# Nanobody substitutions against a Dyella carboxypeptidase-like regulatory domain

The target was a carboxypeptidase-like regulatory domain-containing protein from an unclassified Dyella.

Target sequence, possibly one domain of the protein: MKSLLLIAAAVLLTTPAMAGESTGYIYGYADPSAQIVVVNEDTSAVIGVVAKPDGTYRADDLAPGHYAITEAGEHHAQRHLSVNAGKGSNVDLAGHKG

Starting nanobody, numbered sequentially along the chain: QVQLQESGGGTVQPGGSLKLSCSAAPESISSILLMGWFRQAPGQEREFVAGIFSVIDLTYYADSVKGRFTISRDNAMNAVYLQMNSVKAEDTAVYYCAAILWGERGTLTEGFHYWGQGTQVTVSS

Computed backbone of the complex, before any changes:
């Protein structure tokens, strides 16, 4: 239940048992080959990822926190979500266009 | 591989306005993830001023310039601009344009890998 707090207080993120659970990821579908901007609203970390030709995308190695994600192009609203350690968060960006 | 060049610096009176430009070459602006303006006064650390994404409509500003400066882009002209209004003596600095390319990591205000040569802005009465 409170294991994330213990990790932050007690140990380095590099312990083998906890290293794979220190980050999360975002994944889903976007327009084919779309550029996607991901911003950590807590730390200001920024990355860009590109969807595959089949529309799948993934942003890896994200610190837990609150994120904004935006697909480039017309009619794409910025989306907001939480990322949790050891978990994926699904956001389908292409579904907003139809 | 991007080269950035600033222009538009000069002397301006307090309360006045000045527009800076930054051109990118040979890469188009669309290959850049994030562009920013920074400034450095004599004897001080370089500080962030304003940032803009190349492919989404999102801009952001340092508190000290919010409401007075506006960052914008023109992807057809391959350029980013800084409109400086209501300038103050504390705005005197060398202004640098900087970029994070697509595929690089950084933050909204740190980790910029490409820098221009700078343009001097002097606010004097």

All structures here were modeled, so every effect on binding is a prediction and not a measurement.

## CDR3 along the target's Ser44–Val49 strand

The first mutant, L108I+F112Y in CDR3, ranked higher than the starting nanobody. Ile108 kept leucine's backbone hydrogen bond and packing with target Ser44 and also reached target Val46, while binder Leu33 gained contact with target Val37 and Val46. Neither Phe112 nor Tyr112 touched the target consistently. Closer nonpolar packing may explain the gain, though neither substitution was tested alone. This mutant became the working design.

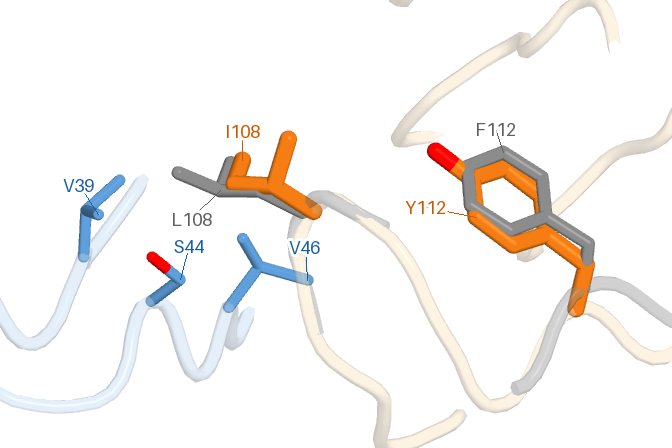
L108I+F112Y near target Val39, Ser44 and Val46, with old side chains in gray, new ones in orange and target residues in blue. Throughout, dashed lines are the polar contacts of just the one model drawn; the discussion ignores those that don't recur across predictions.

With W102F in CDR3, predicted binding was improved. Tryptophan had lain against target Gln35, Ile36, Val37, Gly48 and Val49. Phenylalanine kept only Gln35, Gly48 and Val49, but neighboring binder Gly103 gained a backbone hydrogen bond with target Gly48. The smaller ring may have let the loop settle against the strand despite covering less surface. W102F was added to the working design.

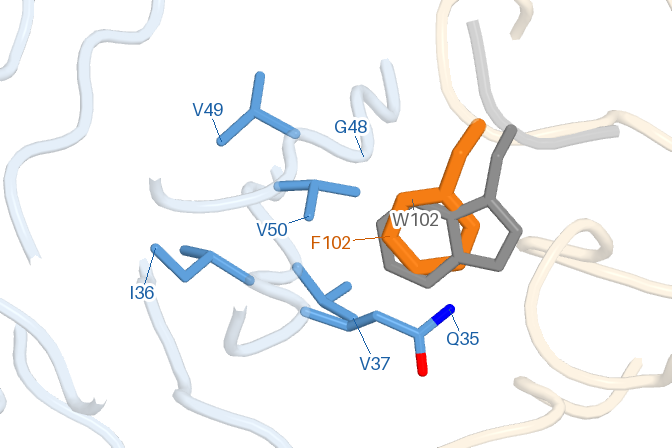
W102F with target Gln35, Ile36, Val37, Gly48, Val49 and Val50.

E104R+R105K, also in CDR3, was computed to be unfavorable and was dropped. Binder position 104 only grazed target Val46 and Ile47 with either side chain. Arg105 had rested on target Ile47 and hydrogen-bonded to the backbone of target Asp60 and Asp61; lysine lost the Asp60 bond. Its single amino group probably bridges backbone oxygens less well than arginine's broad guanidinium, but E104R could also account for the decline.

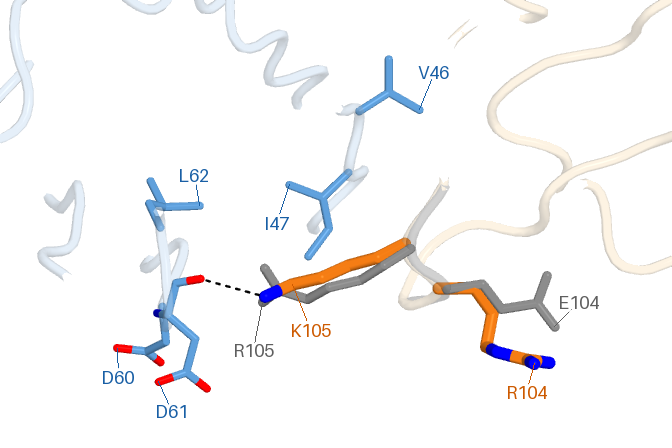
E104R+R105K with target Val46, Ile47, Asp60, Asp61 and Leu62.

## Leu33 of CDR1 and the middle of CDR3

L33V in CDR1 ranked lower than the working design and was not kept. Leucine had reached target Val37, Val46, Ile47 and Gly48, and the shorter valine no longer met Ile47. This mostly nonpolar patch appeared to need leucine's reach as well as its hydrophobicity.

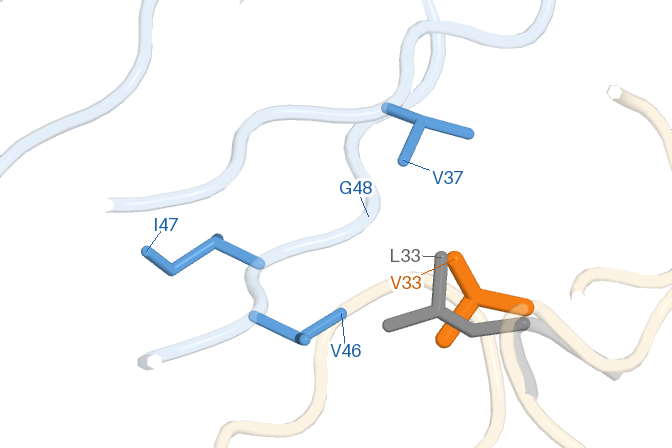
L33V with target Val37, Val46, Ile47 and Gly48.

Predicted binding was weaker for E104R on its own, so Glu104 stayed. Glutamate had only brushed target Val46 and Ile47, and arginine did the same while also skimming Gly48. These contacts did not explain the loss. The result did show that E104R could have lowered the earlier double mutant without help from R105K.

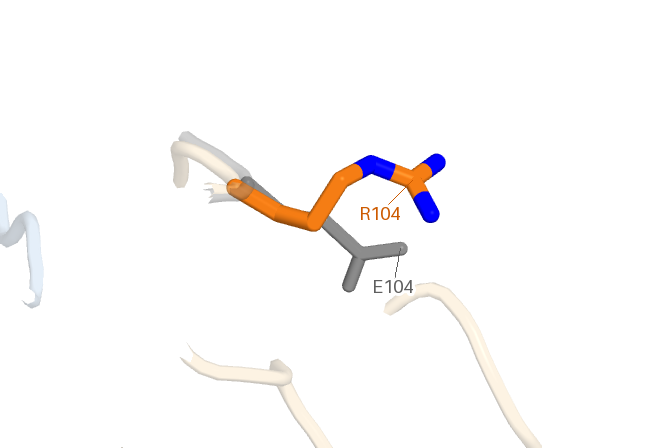
E104R, with no target residue close enough to be drawn.

L33E was far inferior by the score and was discarded. Of leucine's packing partners, glutamate retained only target Val46, although it formed a hydrogen bond to the backbone of target Gly48. Binder Gly103 lost its own bond to Gly48, and binder Phe102 picked up target Val50. Placing a carboxylate among nonpolar side chains likely cost more in lost water and packing than the new bond returned.

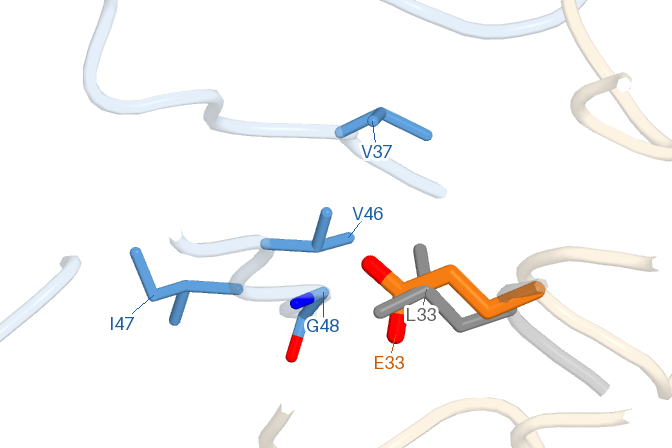
L33E beside target Val37, Val46, Ile47 and Gly48.

The CDR3 mutant E104R+T107S reduced predicted binding and was set aside. Arg104 again stayed at the fringe of the interface. Thr107 had sat against target Ser44 and Ala45, whereas serine, lacking the methyl group, made only light contact with them and Val46. Binder Ile108 gained packing with target Val46. Since E104R was unfavorable alone, the effect of T107S remained uncertain.

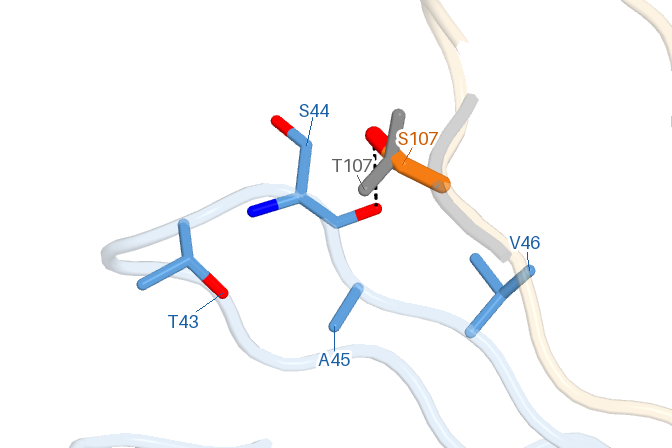
T107S with target Thr43, Ser44, Ala45 and Val46.

R105Y ranked far lower and was not adopted. Arginine had joined packing against target Ile47 with hydrogen bonds to the backbone of target Asp60 and Asp61. The tyrosine mutant could not be placed reliably, so its contacts were unknown. A rigid, neutral ring would plausibly struggle to replace a flexible chain ending in several hydrogen-bond donors.

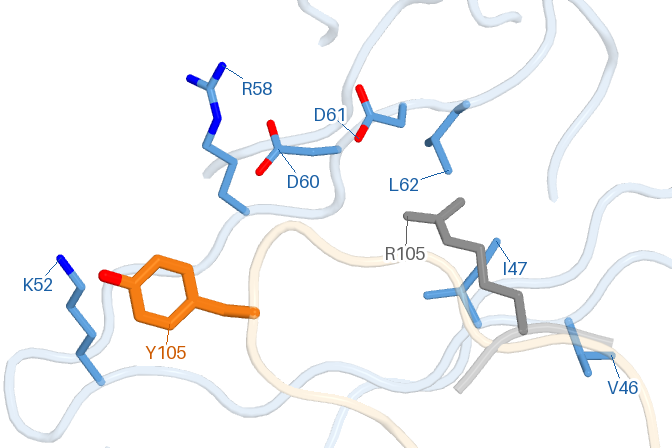
R105Y laid onto the earlier design's pose, with target residues including Ile47, Asp60 and Asp61.

## The valine patch under CDR2, and CDR3 position 102

F53Q in CDR2 left predicted binding much weaker, and Phe53 was retained. The ring had covered target Val37, Val39 and Val46, while glutamine reached only Val37. Binder Ile56 lost target Val37, and binder Ile108 lost both its backbone bond and its packing with target Ser44. New contacts from binder Leu34 to target Val46 and binder Val55 to target Val37 did not compensate. The phenyl ring thus seemed to cover the valines and help seat the neighboring loops.

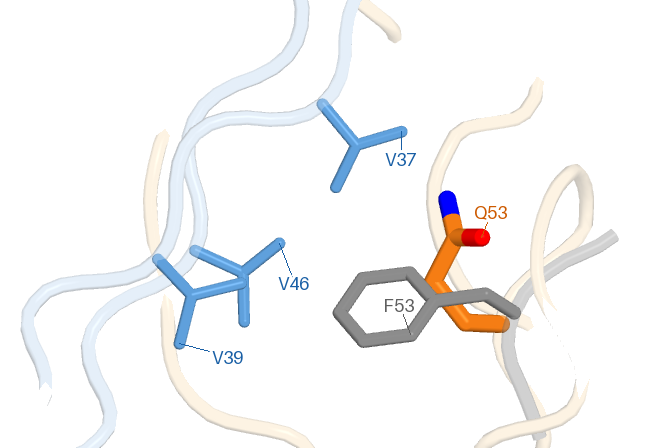
F53Q with target Val37, Val39 and Val46.

F102W+R105K was inferior by the score and was not carried forward. Restoring tryptophan recovered contact with target Ile36 and Val37, but the backbone bond between binder Gly103 and target Gly48 disappeared. Lys105 held none of arginine's contacts consistently. Tryptophan had already ranked below phenylalanine, so lysine's share of the decline could not be separated.

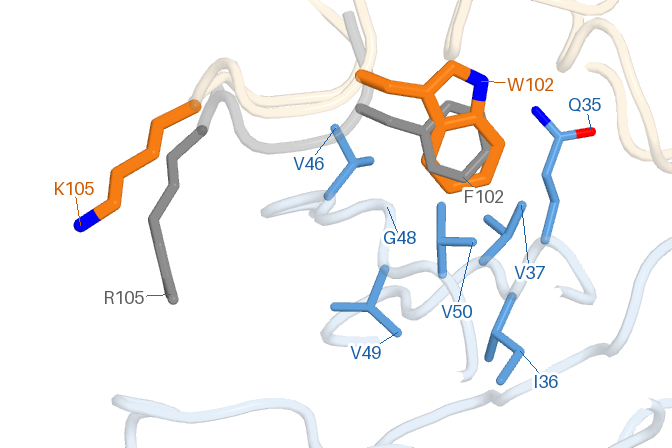
F102W+R105K with target residues including Gln35, Ile36, Val37, Gly48 and Val49.

The CDR2 pair F53R+I56T was computed to be highly unfavorable and was dropped. Arg53 touched the same target valines as phenylalanine but brought a charge to them. Ile56 had fitted against target Val37, Thr70 and Ala72, while threonine merely grazed Thr70. Binder Leu34 and Val55 gained contacts, but binder Thr107 and Ile108 came away from target Ser44, as Ile108 had with F53Q. Either substitution could have hurt by making a nonpolar surface more polar.

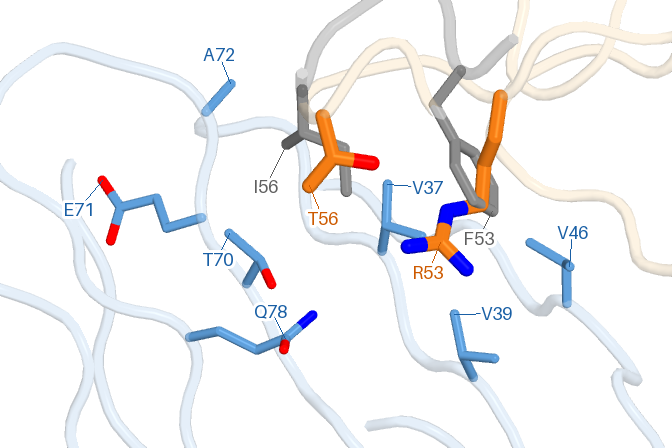
F53R+I56T with target residues including Val37, Val39, Val46, Thr70 and Ala72.

F102I+G106S in CDR3 ranked lower, leaving the working design as it was. Ile102 kept the ring's contacts with target Gln35 and Gly48 but missed Val49. Ser106 preserved glycine's backbone hydrogen bond with target Val46. The lost packing may have mattered, or the loop may have preferred glycine's backbone freedom; the pair could not distinguish these.

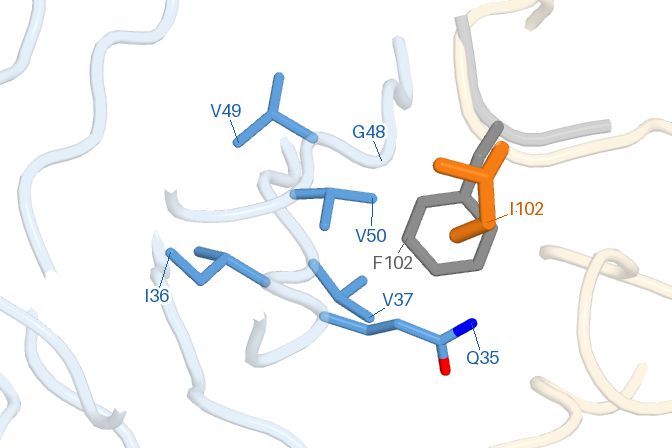
F102I with target Gln35, Ile36, Val37, Gly48, Val49 and Val50.

Predicted binding was sharply reduced by V55I+F102S, which was not kept. In CDR2, Ile55 retained valine's contacts with target Gln35 and Ala72 and added Val37. In CDR3, Ser102 lost target Gly48 and Val49 and scarcely reached Gln35. The loss of nonpolar packing at position 102 was the more visible explanation, although crowding by Ile55 could not be excluded.

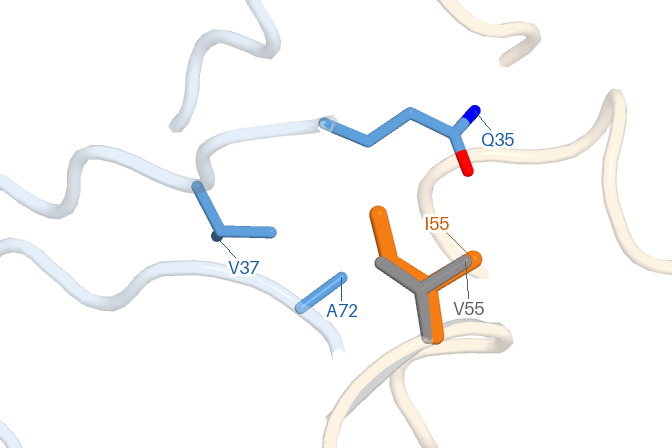
V55I with target Gln35, Val37 and Ala72.

## Side-chain size and charge across the CDRs

R105G made predicted binding much weaker, so Arg105 remained. Without a side chain, the binder lost this position's packing with target Ile47 and its hydrogen bonds to target Asp60 and Asp61, leaving only a faint touch on Val46. Together with R105Y, this suggested that arginine was an important anchor for CDR3.

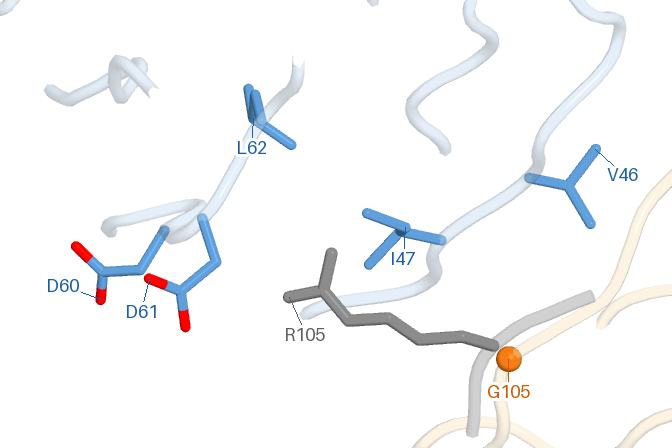
R105G with target Val46, Ile47, Asp60, Asp61 and Leu62.

V55F ranked far below the working design and was discarded. Phenylalanine met target Gln35 and Ala72 just as valine had, so the contacts alone did not account for the drop. The ring may have been too bulky for this site, gaining no new partner for its extra size.

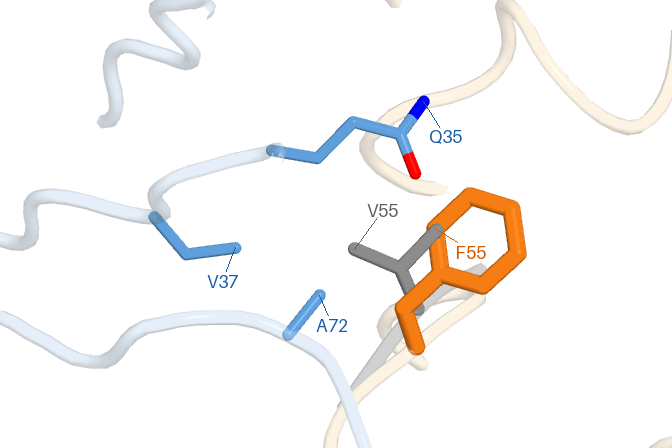
V55F beside target Gln35, Val37 and Ala72.

I100K+F102W in CDR3 was computed to be unfavorable and was left out. Lys100 pressed against target Val46, which isoleucine had only skimmed, and Trp102 again extended to target Ile36 and Val37. Binder Ile108 gained contact with target Val46 while binder Leu33 lost it. Lysine may have displaced a better nonpolar partner, but tryptophan alone could explain the lower rank.

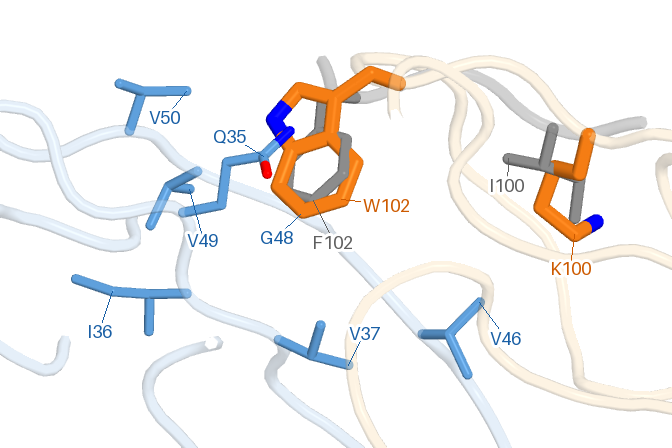
I100K+F102W with target residues including Gln35, Ile36, Val37, Val46 and Val49.

With I56M+G106M, predicted binding was greatly reduced, and neither substitution was kept. Ile56 in CDR2 had contacted target Val37, Thr70 and Ala72, and Gly106 in CDR3 had bonded to the backbone of target Val46. The mutant's modeled position was too uncertain to assign new contacts. Methionine could have fitted poorly in isoleucine's site or crowded the close backbone pairing at position 106.

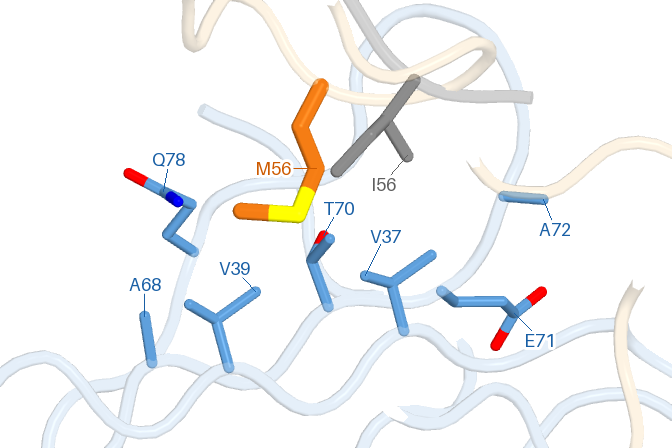
I56M with target residues including Val37, Thr70 and Ala72.

L34R+V55I was also far inferior by the score and was dropped. Leu34 in CDR1 had lightly touched target Val46, and Val55 in CDR2 had lain against target Gln35 and Ala72. No dependable arrangement of the complex emerged. A long, charged side chain near the valine patch may have been disruptive, but both mutants containing V55I ranked far lower, so neither substitution could be singled out.

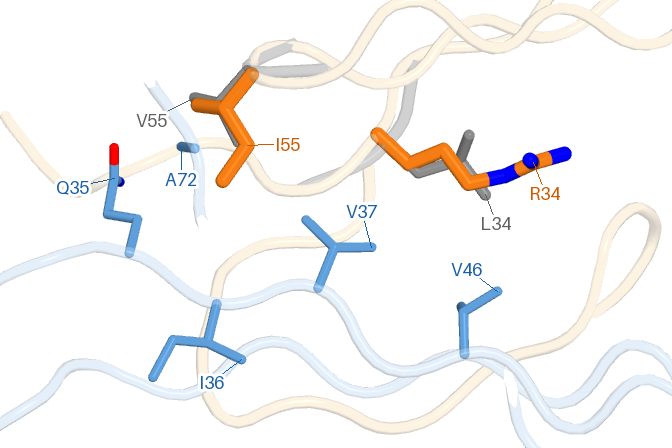
L34R+V55I laid onto the earlier design's pose, with target Gln35, Ile36, Val37, Val46 and Ala72.

F102V left predicted binding essentially unchanged, and the working design kept Phe102. Valine contacted target Gln35, Gly48 and Val49, as phenylalanine did. An aromatic ring therefore seemed unnecessary here, provided a nonpolar side chain still met these residues.

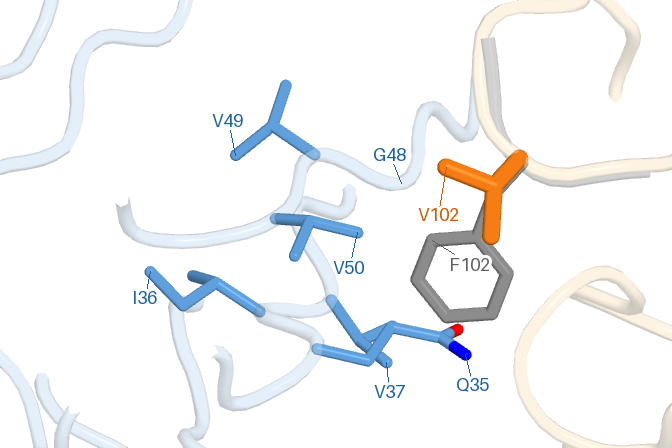
F102V with target Gln35, Ile36, Val37, Gly48, Val49 and Val50.

## What the target wants from a binder

The best design carried W102F+L108I+F112Y. It ranked higher than the starting nanobody, and its interface was predicted with confidence.

Final sequence: QVQLQESGGGTVQPGGSLKLSCSAAPESISSILLMGWFRQAPGQEREFVAGIFSVIDLTYYADSVKGRFTISRDNAMNAVYLQMNSVKAEDTAVYYCAAILFGERGTITEGYHYWGQGTQVTVSS

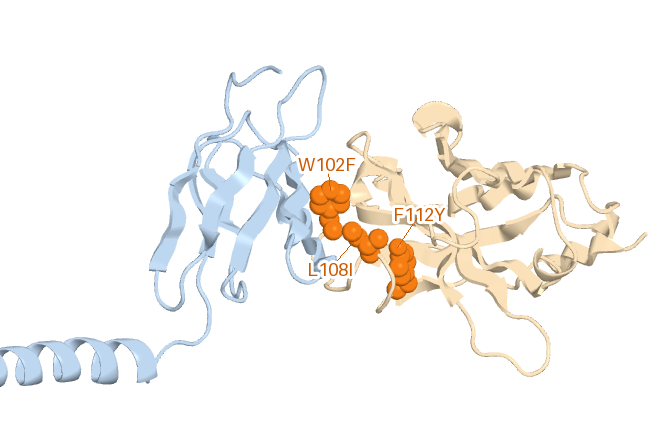
The whole final complex, with the target in pale blue, the binder in pale orange and side chains that differ from the start as orange spheres.

The predictions favored a binder that paired its backbone with the target's strand: binder Gly103 with target Gly48, Gly106 with Val46, and Ile108 with Ser44. Binder Thr107 lay against target Ser44 and Ala45, and binder Ser30 hydrogen-bonded to target Gln35. Arginine was preferred at binder position 105, where it rested on target Ile47 and reached the backbone of target Asp60 and Asp61.

Around these bonds, the models favored nonpolar side chains of the right size. Binder Leu33 spanned target Val37 and Val46 through Gly48, and binder Phe53 covered target Val37, Val39 and Val46. Compact Val55 and Ile56 of the binder met the surface around target Ala72. At binder position 102, phenylalanine and valine did about equally well, while tryptophan ranked lower despite touching more of the target.

The predictions argued against shortening or charging binder Leu33, making position 53 polar, putting a ring at 55, changing Glu104 to arginine, and replacing Arg105 with tyrosine or glycine. Mutants altering binder Leu34, Ile56, Ile100, Gly106 or Thr107 also ranked lower, but each carried a second substitution, so the needs of those positions remained less certain.